A nanobody against a fungal molybdopterin synthase sulfur carrier subunit

A valine flanked by glutamates marked the site on the target, a fungal molybdopterin synthase sulfur carrier subunit. It lay in a loop between a strand and a helix bearing two aspartates. All structures and binding outcomes described here were computational estimates, and none was measured.

The target sequence was: MPHFTVLYFASAKDASKTDSDKFEWVEGITSQDLSQLLLDRHPALATVLKTSMFAVNMEYMDQDQAWTVQPGDEIAIIPPVSGG

The starting binder, a 122-residue nanobody, was: QVQLQESGGGLVQAGGSLRLSCAASGNISRIYFMGWYRQAPGKERELVAGILRSGRINYADSVKGRFTISRDNAKNTVYLQMNSLKPEDTAVYYCAVVILQPTPDDEPATYWGQGTQVTVSS

This is the structural model for those sequences.
């Protein structure tokens, strides 16, 4: 099975207690499915994910728009910060 | 560990129907995906249909409208109802179960059934 990787930054790293997770990719995973997978893996992410952005392969994604996870994607969880 | 028990394949004429089943047992609390893949001679294994833990379903374009996947949560069993079968549906069909990573030492993340031959004659 192909894989995709999730990278945790700032408070997402603190909540998950890890820098990253590796998931087996199955065809048809959307950004909404991804959010549920992350919560199933790390329940402590619940609050952080509500205000975090996704960046897919270094490109920010709109939280309000569904997108599909591709095999080999690197997906960063980026909580809001002042001055970046 | 997860154990899979498949059933339901066989030989059928074009236009006919078959129903496949796959029952999962063991450490099923970590399952995030259950589904069916198929592999025809000389081709790569491809997704046919799958169900995520959330209940979301995905179908290959080639089977939409003809195949229906369903899940019985009480039995941890998925079914693939295959209607309007065509000769090009001929393949070995594999049940697949994917569990959330990281896995315990030496436990694979994906479990495959032994495969069930489906042959559709013209």
């Amino acid at each position: 099975m192909p894989h995709f990787t999730v990278l945790y930054f700032a408070s997402a790293k603190d909540a998950s207690k890890t820098d990253s997770d590796k998931f087996e990719w199955v065809e048809g995973i959307t950004s909404q499915d991804l959010s549920q997978l992350l919560l199933d893996r790390h329940p402590a992410l619940a609050t952080v994910l509500k205000t975090s952005m996704f960046a897919v392969n270094m490109e920010y994604m709109d939280q309000d728009q569904a997108w599909t996870v591709q095999p080999g994607d690197e997906i960063a969880i980026i909580p809001p910060v002042s001055g970046g | 560990q997860v154990q899979l028990q498949e059933s339901g394949g066989g030989l059928v004429q074009a236009g006919g129907s078959l129903r496949l089943s796959c029952a999962a047992s063991g450490n099923i609390s970590r399952i995030y995906f259950m589904g069916w893949y198929r592999q025809a001679p000389g081709k790569e294994r491809e997704l046919v249909a799958g169900i995520l833990r959330s209940g979301r379903i995905n179908y290959a374009d080639s089977v939409k409208g003809r195949f229906t996947i369903s899940r019985d949560n009480a039995k941890n069993t998925v079914y693939l109802q295959m209607n309007s079968l065509k000769p090009e549906d001929t393949a070995v069909y594999y049940c697949a179960v994917v569990i959330l990573q990281p896995t315990p030492d030496d436990e694979p993340a994906t479990y495959w059934g032994q495969g069930t031959q489906v042959t559709v004659s013209s």

Residues were numbered sequentially along each chain, not by an antibody scheme. In the starting model, the binder's F33 and V98 rested against that valine, target V26, while the binder's R56 and R53 formed salt bridges with target D33 and D40, respectively. A script chose the mutations, making each variant from the running best, initially the starting design.

F33G, set against the running best, gave weaker predicted binding. This CDR1 phenylalanine had covered target V26, and the variant could not be placed reliably on the target. Removing the ring presumably left the valine without a hydrophobic partner.

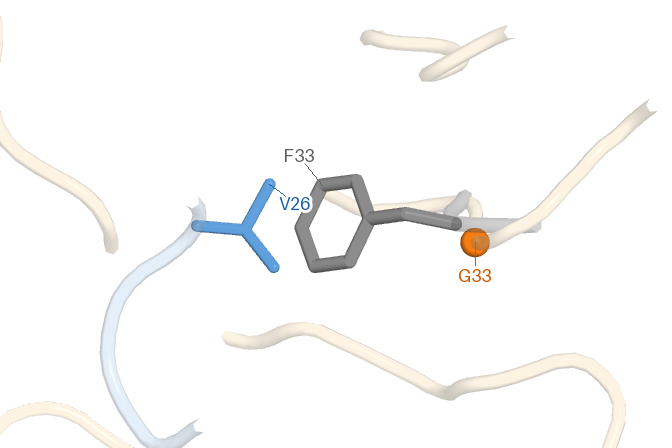
F33G near target V26, overlaid on the earlier pose, with the old side chain gray, the new residue orange and the target blue. The close-ups each come from a single predicted structure, whose polar contacts are dashed; the description keeps to bonds found in a majority of the models.

The R56L mutant was expected to bind less avidly than the running best. Besides its salt bridge, this CDR2 arginine had donated a hydrogen bond to the backbone of target G28. Leucine can make neither interaction, which may explain why no dependable pose emerged.

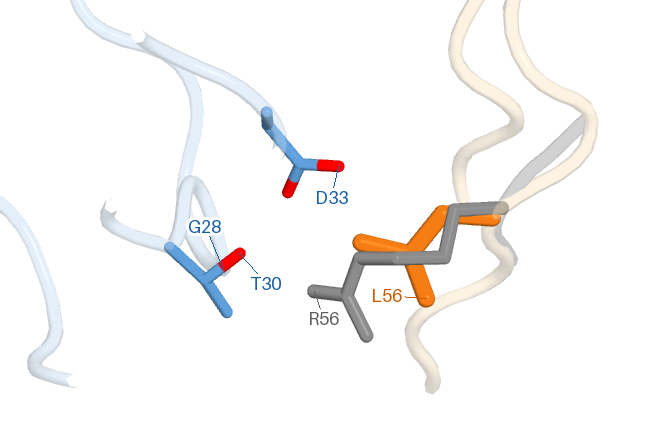
R56L overlaid on the earlier pose, with target G28, T30 and D33.

With L52F and A109F in place, predicted binding was far stronger. In CDR2, L52 had touched only target D33, whereas F52 also reached V26 and I29, a hydrophobic patch suited to an aromatic ring. In CDR3, F109 only grazed target E24, against which the alanine had rested. The binder's Y32 gained contact with V26, and its L47 lost contact with E27. The contacts pointed to F52, but neither mutation was isolated. Both were carried forward.

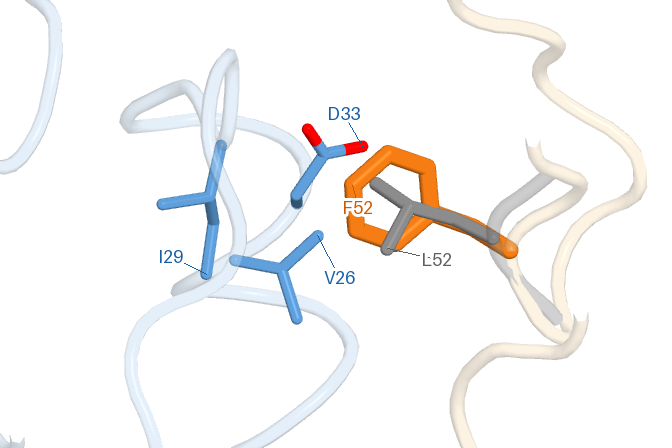
L52F with target V26, I29 and D33.

P104T was predicted to improve binding, and it was retained. Neither residue at this CDR3 position touched the target consistently, although the binder's Q101 gained a hydrogen bond to target R41 and its L100 lost contact with F23. Replacing the rigid proline may have let the loop settle differently.

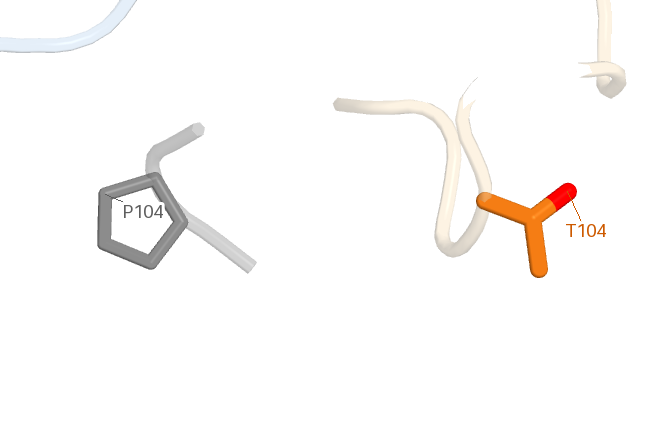
P104T, with the old binder overlaid on the new pose and no target residue near enough to draw.

The Y32T and S54Y variant seemingly had a far lower predicted affinity than the running best. The binder's Y32, in CDR1, had hydrogen-bonded to the backbone of target E24 and lain against V26 and L37, while S54, in CDR2, had only brushed Q36. No reliable pose was obtained. Either the shortening at 32 or the added bulk at 54 could have been responsible.

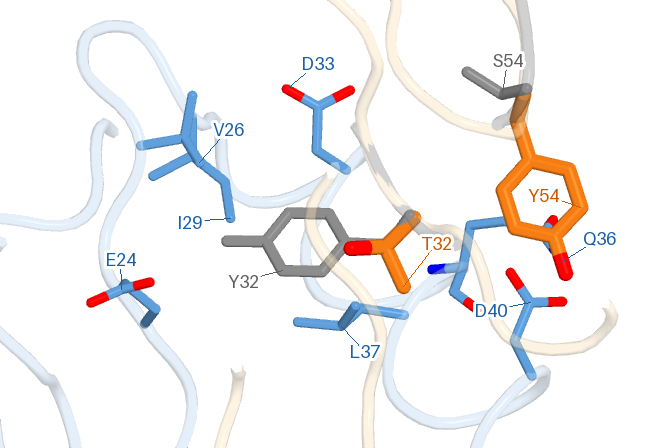
Y32T and S54Y overlaid on the earlier pose, with target residues including E24, V26, Q36 and L37.

With S54D installed, the binder was expected to prove far inferior. Where serine had skimmed target Q36, aspartate brought a negative charge close to target D33. The pose shifted and the binder's F52 and R56 lost their packing against D33, consistent with electrostatic repulsion.

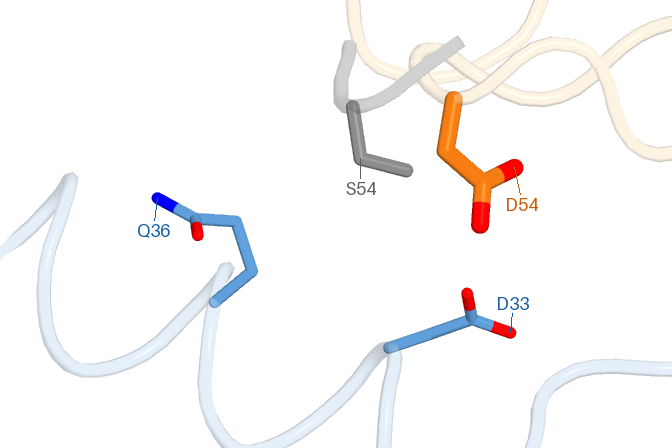
S54D with target D33 and Q36.

I99L with L100I, compared with the running best, gave stronger predicted binding. Position 99 of CDR3 made no persistent target contact before or after. I100 kept the leucine's contacts with target L37 and D40 and added R41, so its shape may have suited the helix better, although the mutations were not separated. Both joined the running best.

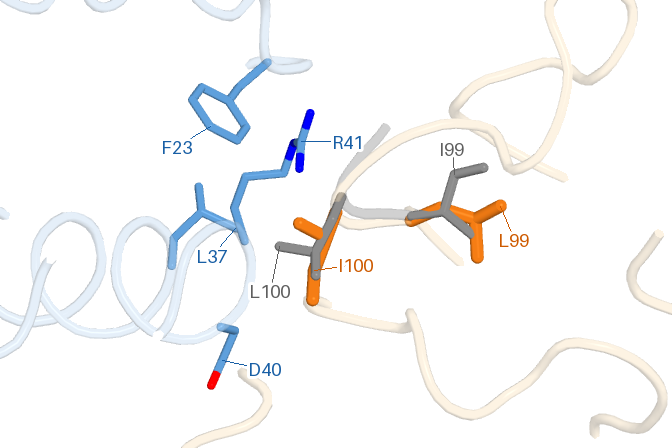
I99L and L100I with target F23, L37, D40 and R41.

The R56L and F109Q double mutant was predicted to bind far less avidly. In the running best, the binder's F109 by now lay across target H3, K22, F23 and E24. This variant gave up that ring along with the arginine's bonds to G28 and D33, and its placement was uncertain. R56L had already been unfavorable alone, leaving the share of F109Q unknown.

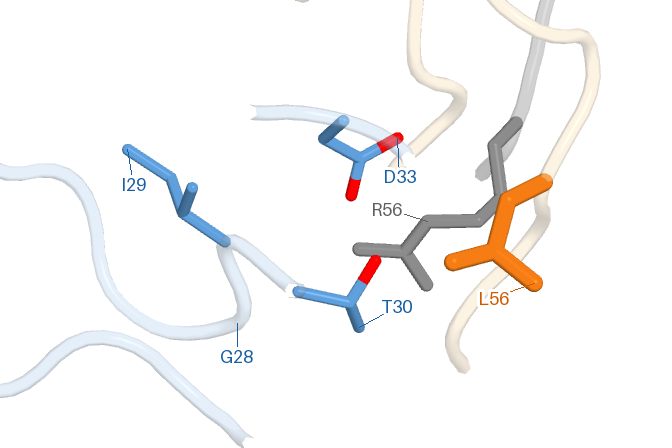
R56L with target G28, I29, T30 and D33.

With F52D and Q101W in place, modelled binding was far weaker, and no pose could be trusted. The binder's F52 had covered target V26, I29 and D33, and its Q101 had hydrogen-bonded to R41. Aspartate would bring charge to a hydrophobic patch beside another carboxylate, and tryptophan lacks glutamine's hydrogen-bond acceptor, so either could have done harm.

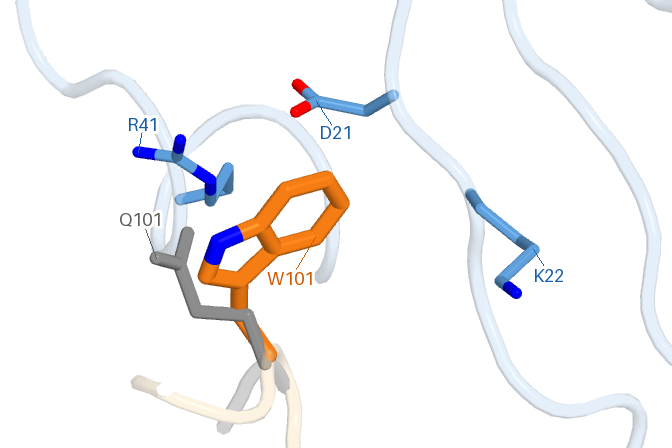
Q101W overlaid on the earlier pose, with target D21, K22 and R41.

F33Y had essentially no effect on predicted binding and was not adopted. Tyrosine rested on target V26 as phenylalanine had, suggesting that the ring did the work and the hydroxyl was merely tolerated.

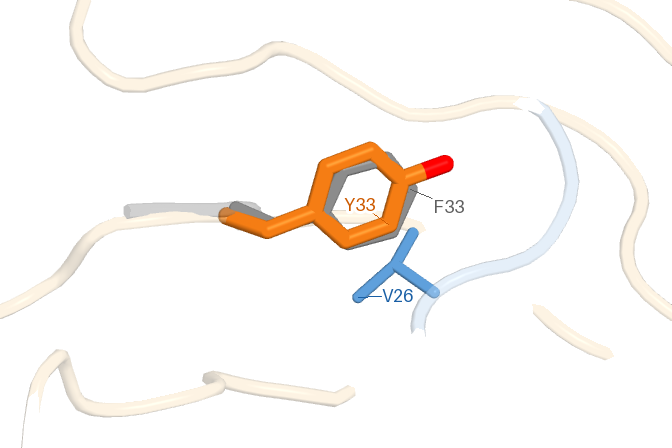
F33Y with target V26.

The F109Y variant's computed affinity appeared about the same as that of the running best. Tyrosine preserved the contacts with target H3, K22, F23 and E24 and added a hydrogen bond to the K22 backbone. That bond brought no evident gain, and F109 was kept.

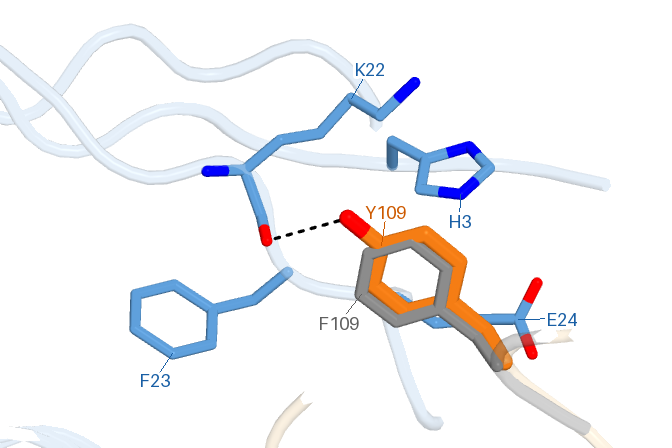
F109Y with target H3, K22, F23 and E24.

With F33I installed, the design was predicted to be a much poorer binder. Isoleucine still touched target V26, but the binder's Y32 and F52 lost that residue and its V98 lost E24. A flat ring at position 33 therefore seemed to support the neighboring contacts in a way that a branched aliphatic side chain could not.

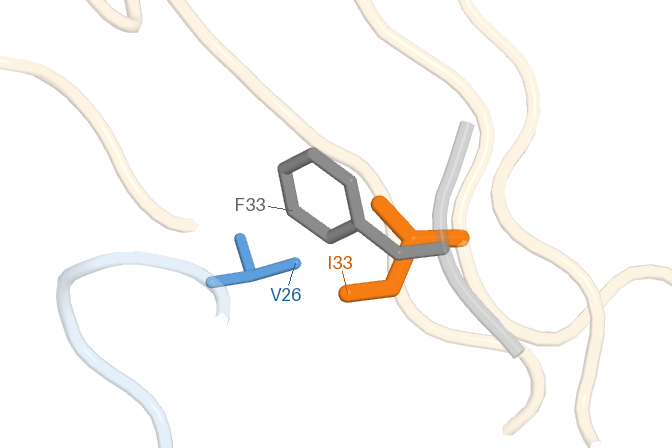
F33I with target V26.

R53H with R56H, measured against the running best only in prediction, gave equivalent binding. The CDR2 salt bridges gave way to hydrogen bonds, from H53 to target D40 and from H56 to D33. The bond to G28 disappeared, but the binder's F52 now touched G28, and its S54 bonded to D33 and touched Q36. Hydrogen bonding could apparently stand in for charge here, although the arginines were retained.

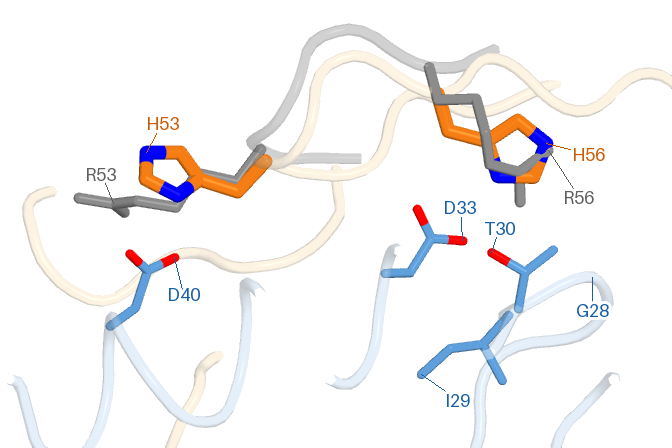
R53H and R56H with target G28, I29, T30, D33 and D40.

The F52Y mutant was expected to bind less avidly than the running best. Tyrosine kept the contacts with target V26, I29 and D33 and added hydrogen bonds to the backbone of E27 and I29. These contacts did not explain the decline, though burying a hydroxyl may have cost more than the bonds returned.

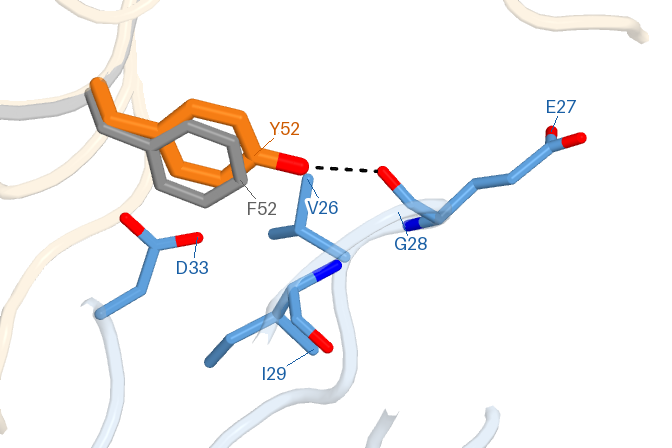
F52Y with target V26, E27, G28, I29 and D33.

With R56F and F109L in place, predicted binding was far weaker. F56 leaned on target D33 without the arginine's salt bridge or its bond to G28, and L109 reached only E24 on the target's strand. New contacts from the binder's F52 to G28 and S54 to D33 evidently did not offset these losses.

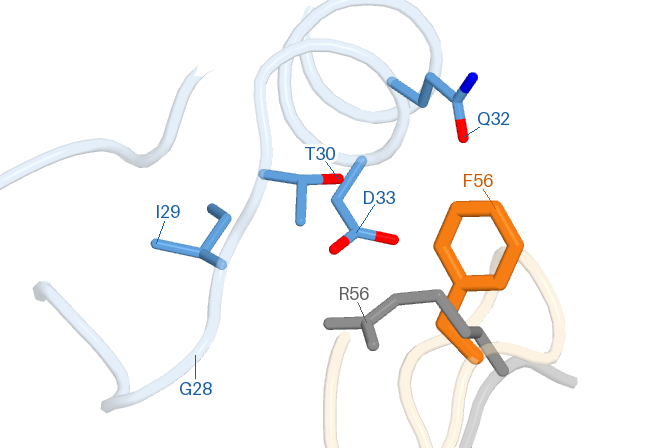
R56F with target G28, I29, T30, Q32 and D33.

F33Y combined with R56T weakened binding in the model. Y33 still covered target V26, and T56 hydrogen-bonded to D33 without the salt bridge or the G28 bond. The binder's F52 and S54 gained the same contacts as in the histidine variant. Since F33Y alone had been neutral, the threonine was the likelier cause, suggesting that a hydrogen bond to D33 was not sufficient.

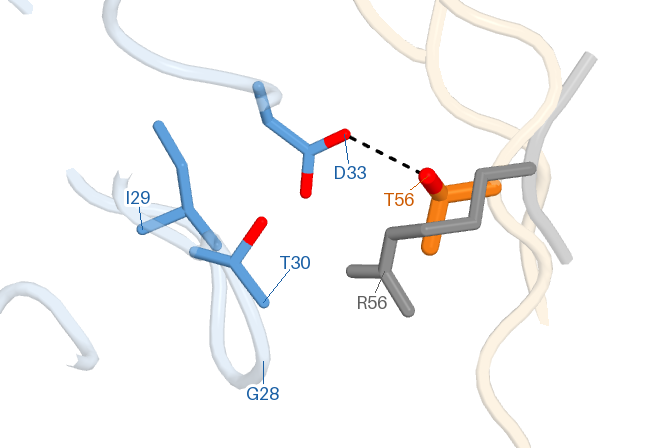
R56T with target G28, I29, T30 and D33.

The R53Y and F109Y variant appeared to have a far lower predicted affinity. Y53 merely lay against target D40, where arginine had formed a salt bridge. Y109 bonded to the K22 backbone but lacked the contacts with H3 and F23, and the binder's V98 lost E24. Because F109Y alone had been neutral, the loss of a polar partner for D40 was the more plausible cause.

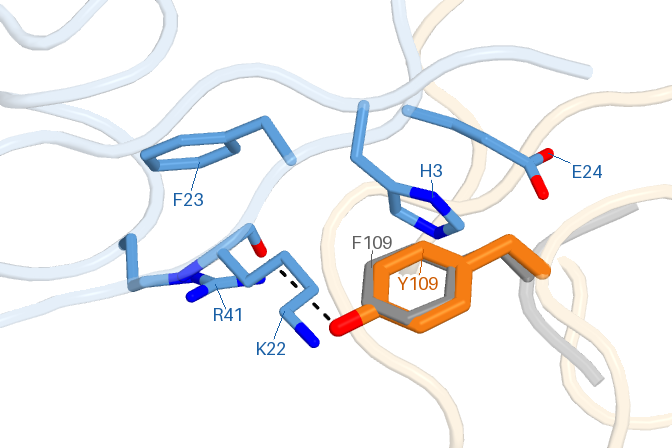
F109Y with target H3, K22, F23, E24 and R41.

With F33I and R53F installed, the binder was expected to prove far inferior. It lacked both the ring at 33 over target V26 and the salt bridge to D40, and gave no credible pose. F33I alone had been very costly, so little could be inferred about R53F.

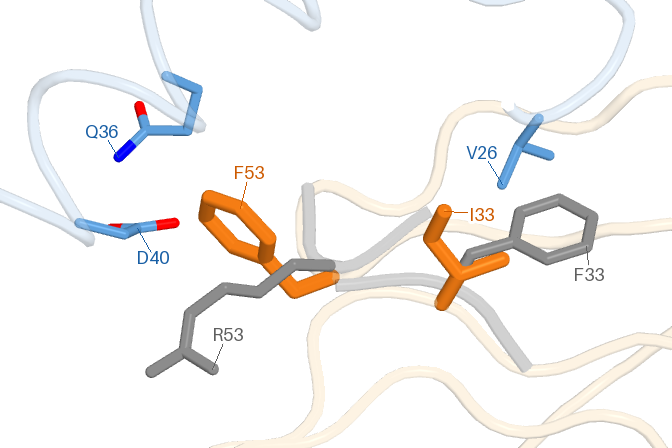
F33I and R53F overlaid on the earlier pose, with target V26, Q36 and D40.

F109N, relative to the running best, gave weaker predicted binding. The ring's broad contact with the target's strands was replaced by a backbone hydrogen bond to E24. The binder's P102 gained contacts with target D21 and R41, and its T103 bonded to the K22 backbone, but Q101 lost R41 and R56 lost its packing against D33. The rearranged loop apparently could not make up for the ring.

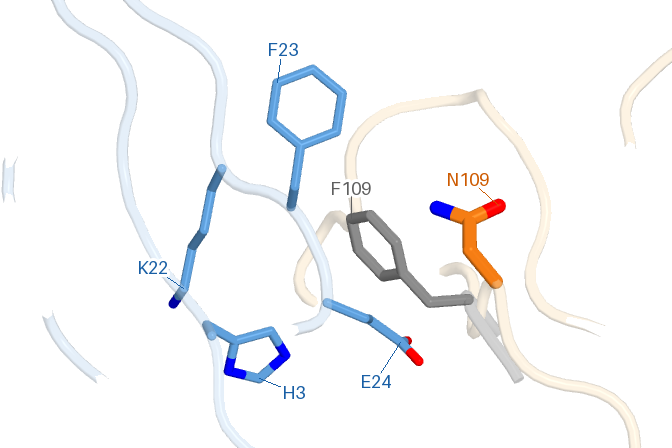
F109N with target H3, K22, F23 and E24.

The best design overall thus carried L52F, I99L, L100I, P104T and A109F. Its interface was modelled with confidence, and its predicted binding was far stronger than that of the starting design.

Its sequence was: QVQLQESGGGLVQAGGSLRLSCAASGNISRIYFMGWYRQAPGKERELVAGIFRSGRINYADSVKGRFTISRDNAKNTVYLQMNSLKPEDTAVYYCAVVLIQPTTDDEPFTYWGQGTQVTVSS

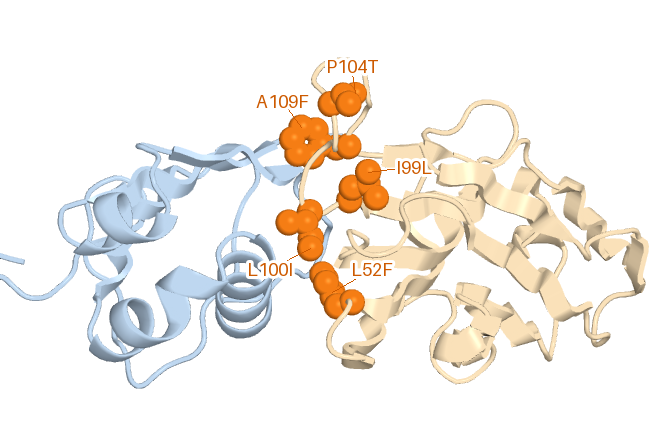
The final complex, with the target pale blue, the binder pale orange and the side chains that differ from the start as orange spheres.

Taken together, the predictions favored aromatic cover for the target's hydrophobic loop residues, with phenylalanine or tyrosine at binder position 33 over V26 and phenylalanine at 52 over V26 and I29. The binder's Y32 lay beside them, although it was never changed alone. The target's strands from H3 and K22 to E24 were best served by phenylalanine or tyrosine at 109. Along the helix, the predictions favored arginines at 53 and 56, or the histidine pair, facing D40 and D33, and the best design met R41 with I100 and Q101. They disfavored glycine or isoleucine at 33, tyrosine at 52, a negative charge at 54, leucine at 56 and asparagine at 109, and probably also threonine at 56 and tyrosine at 53.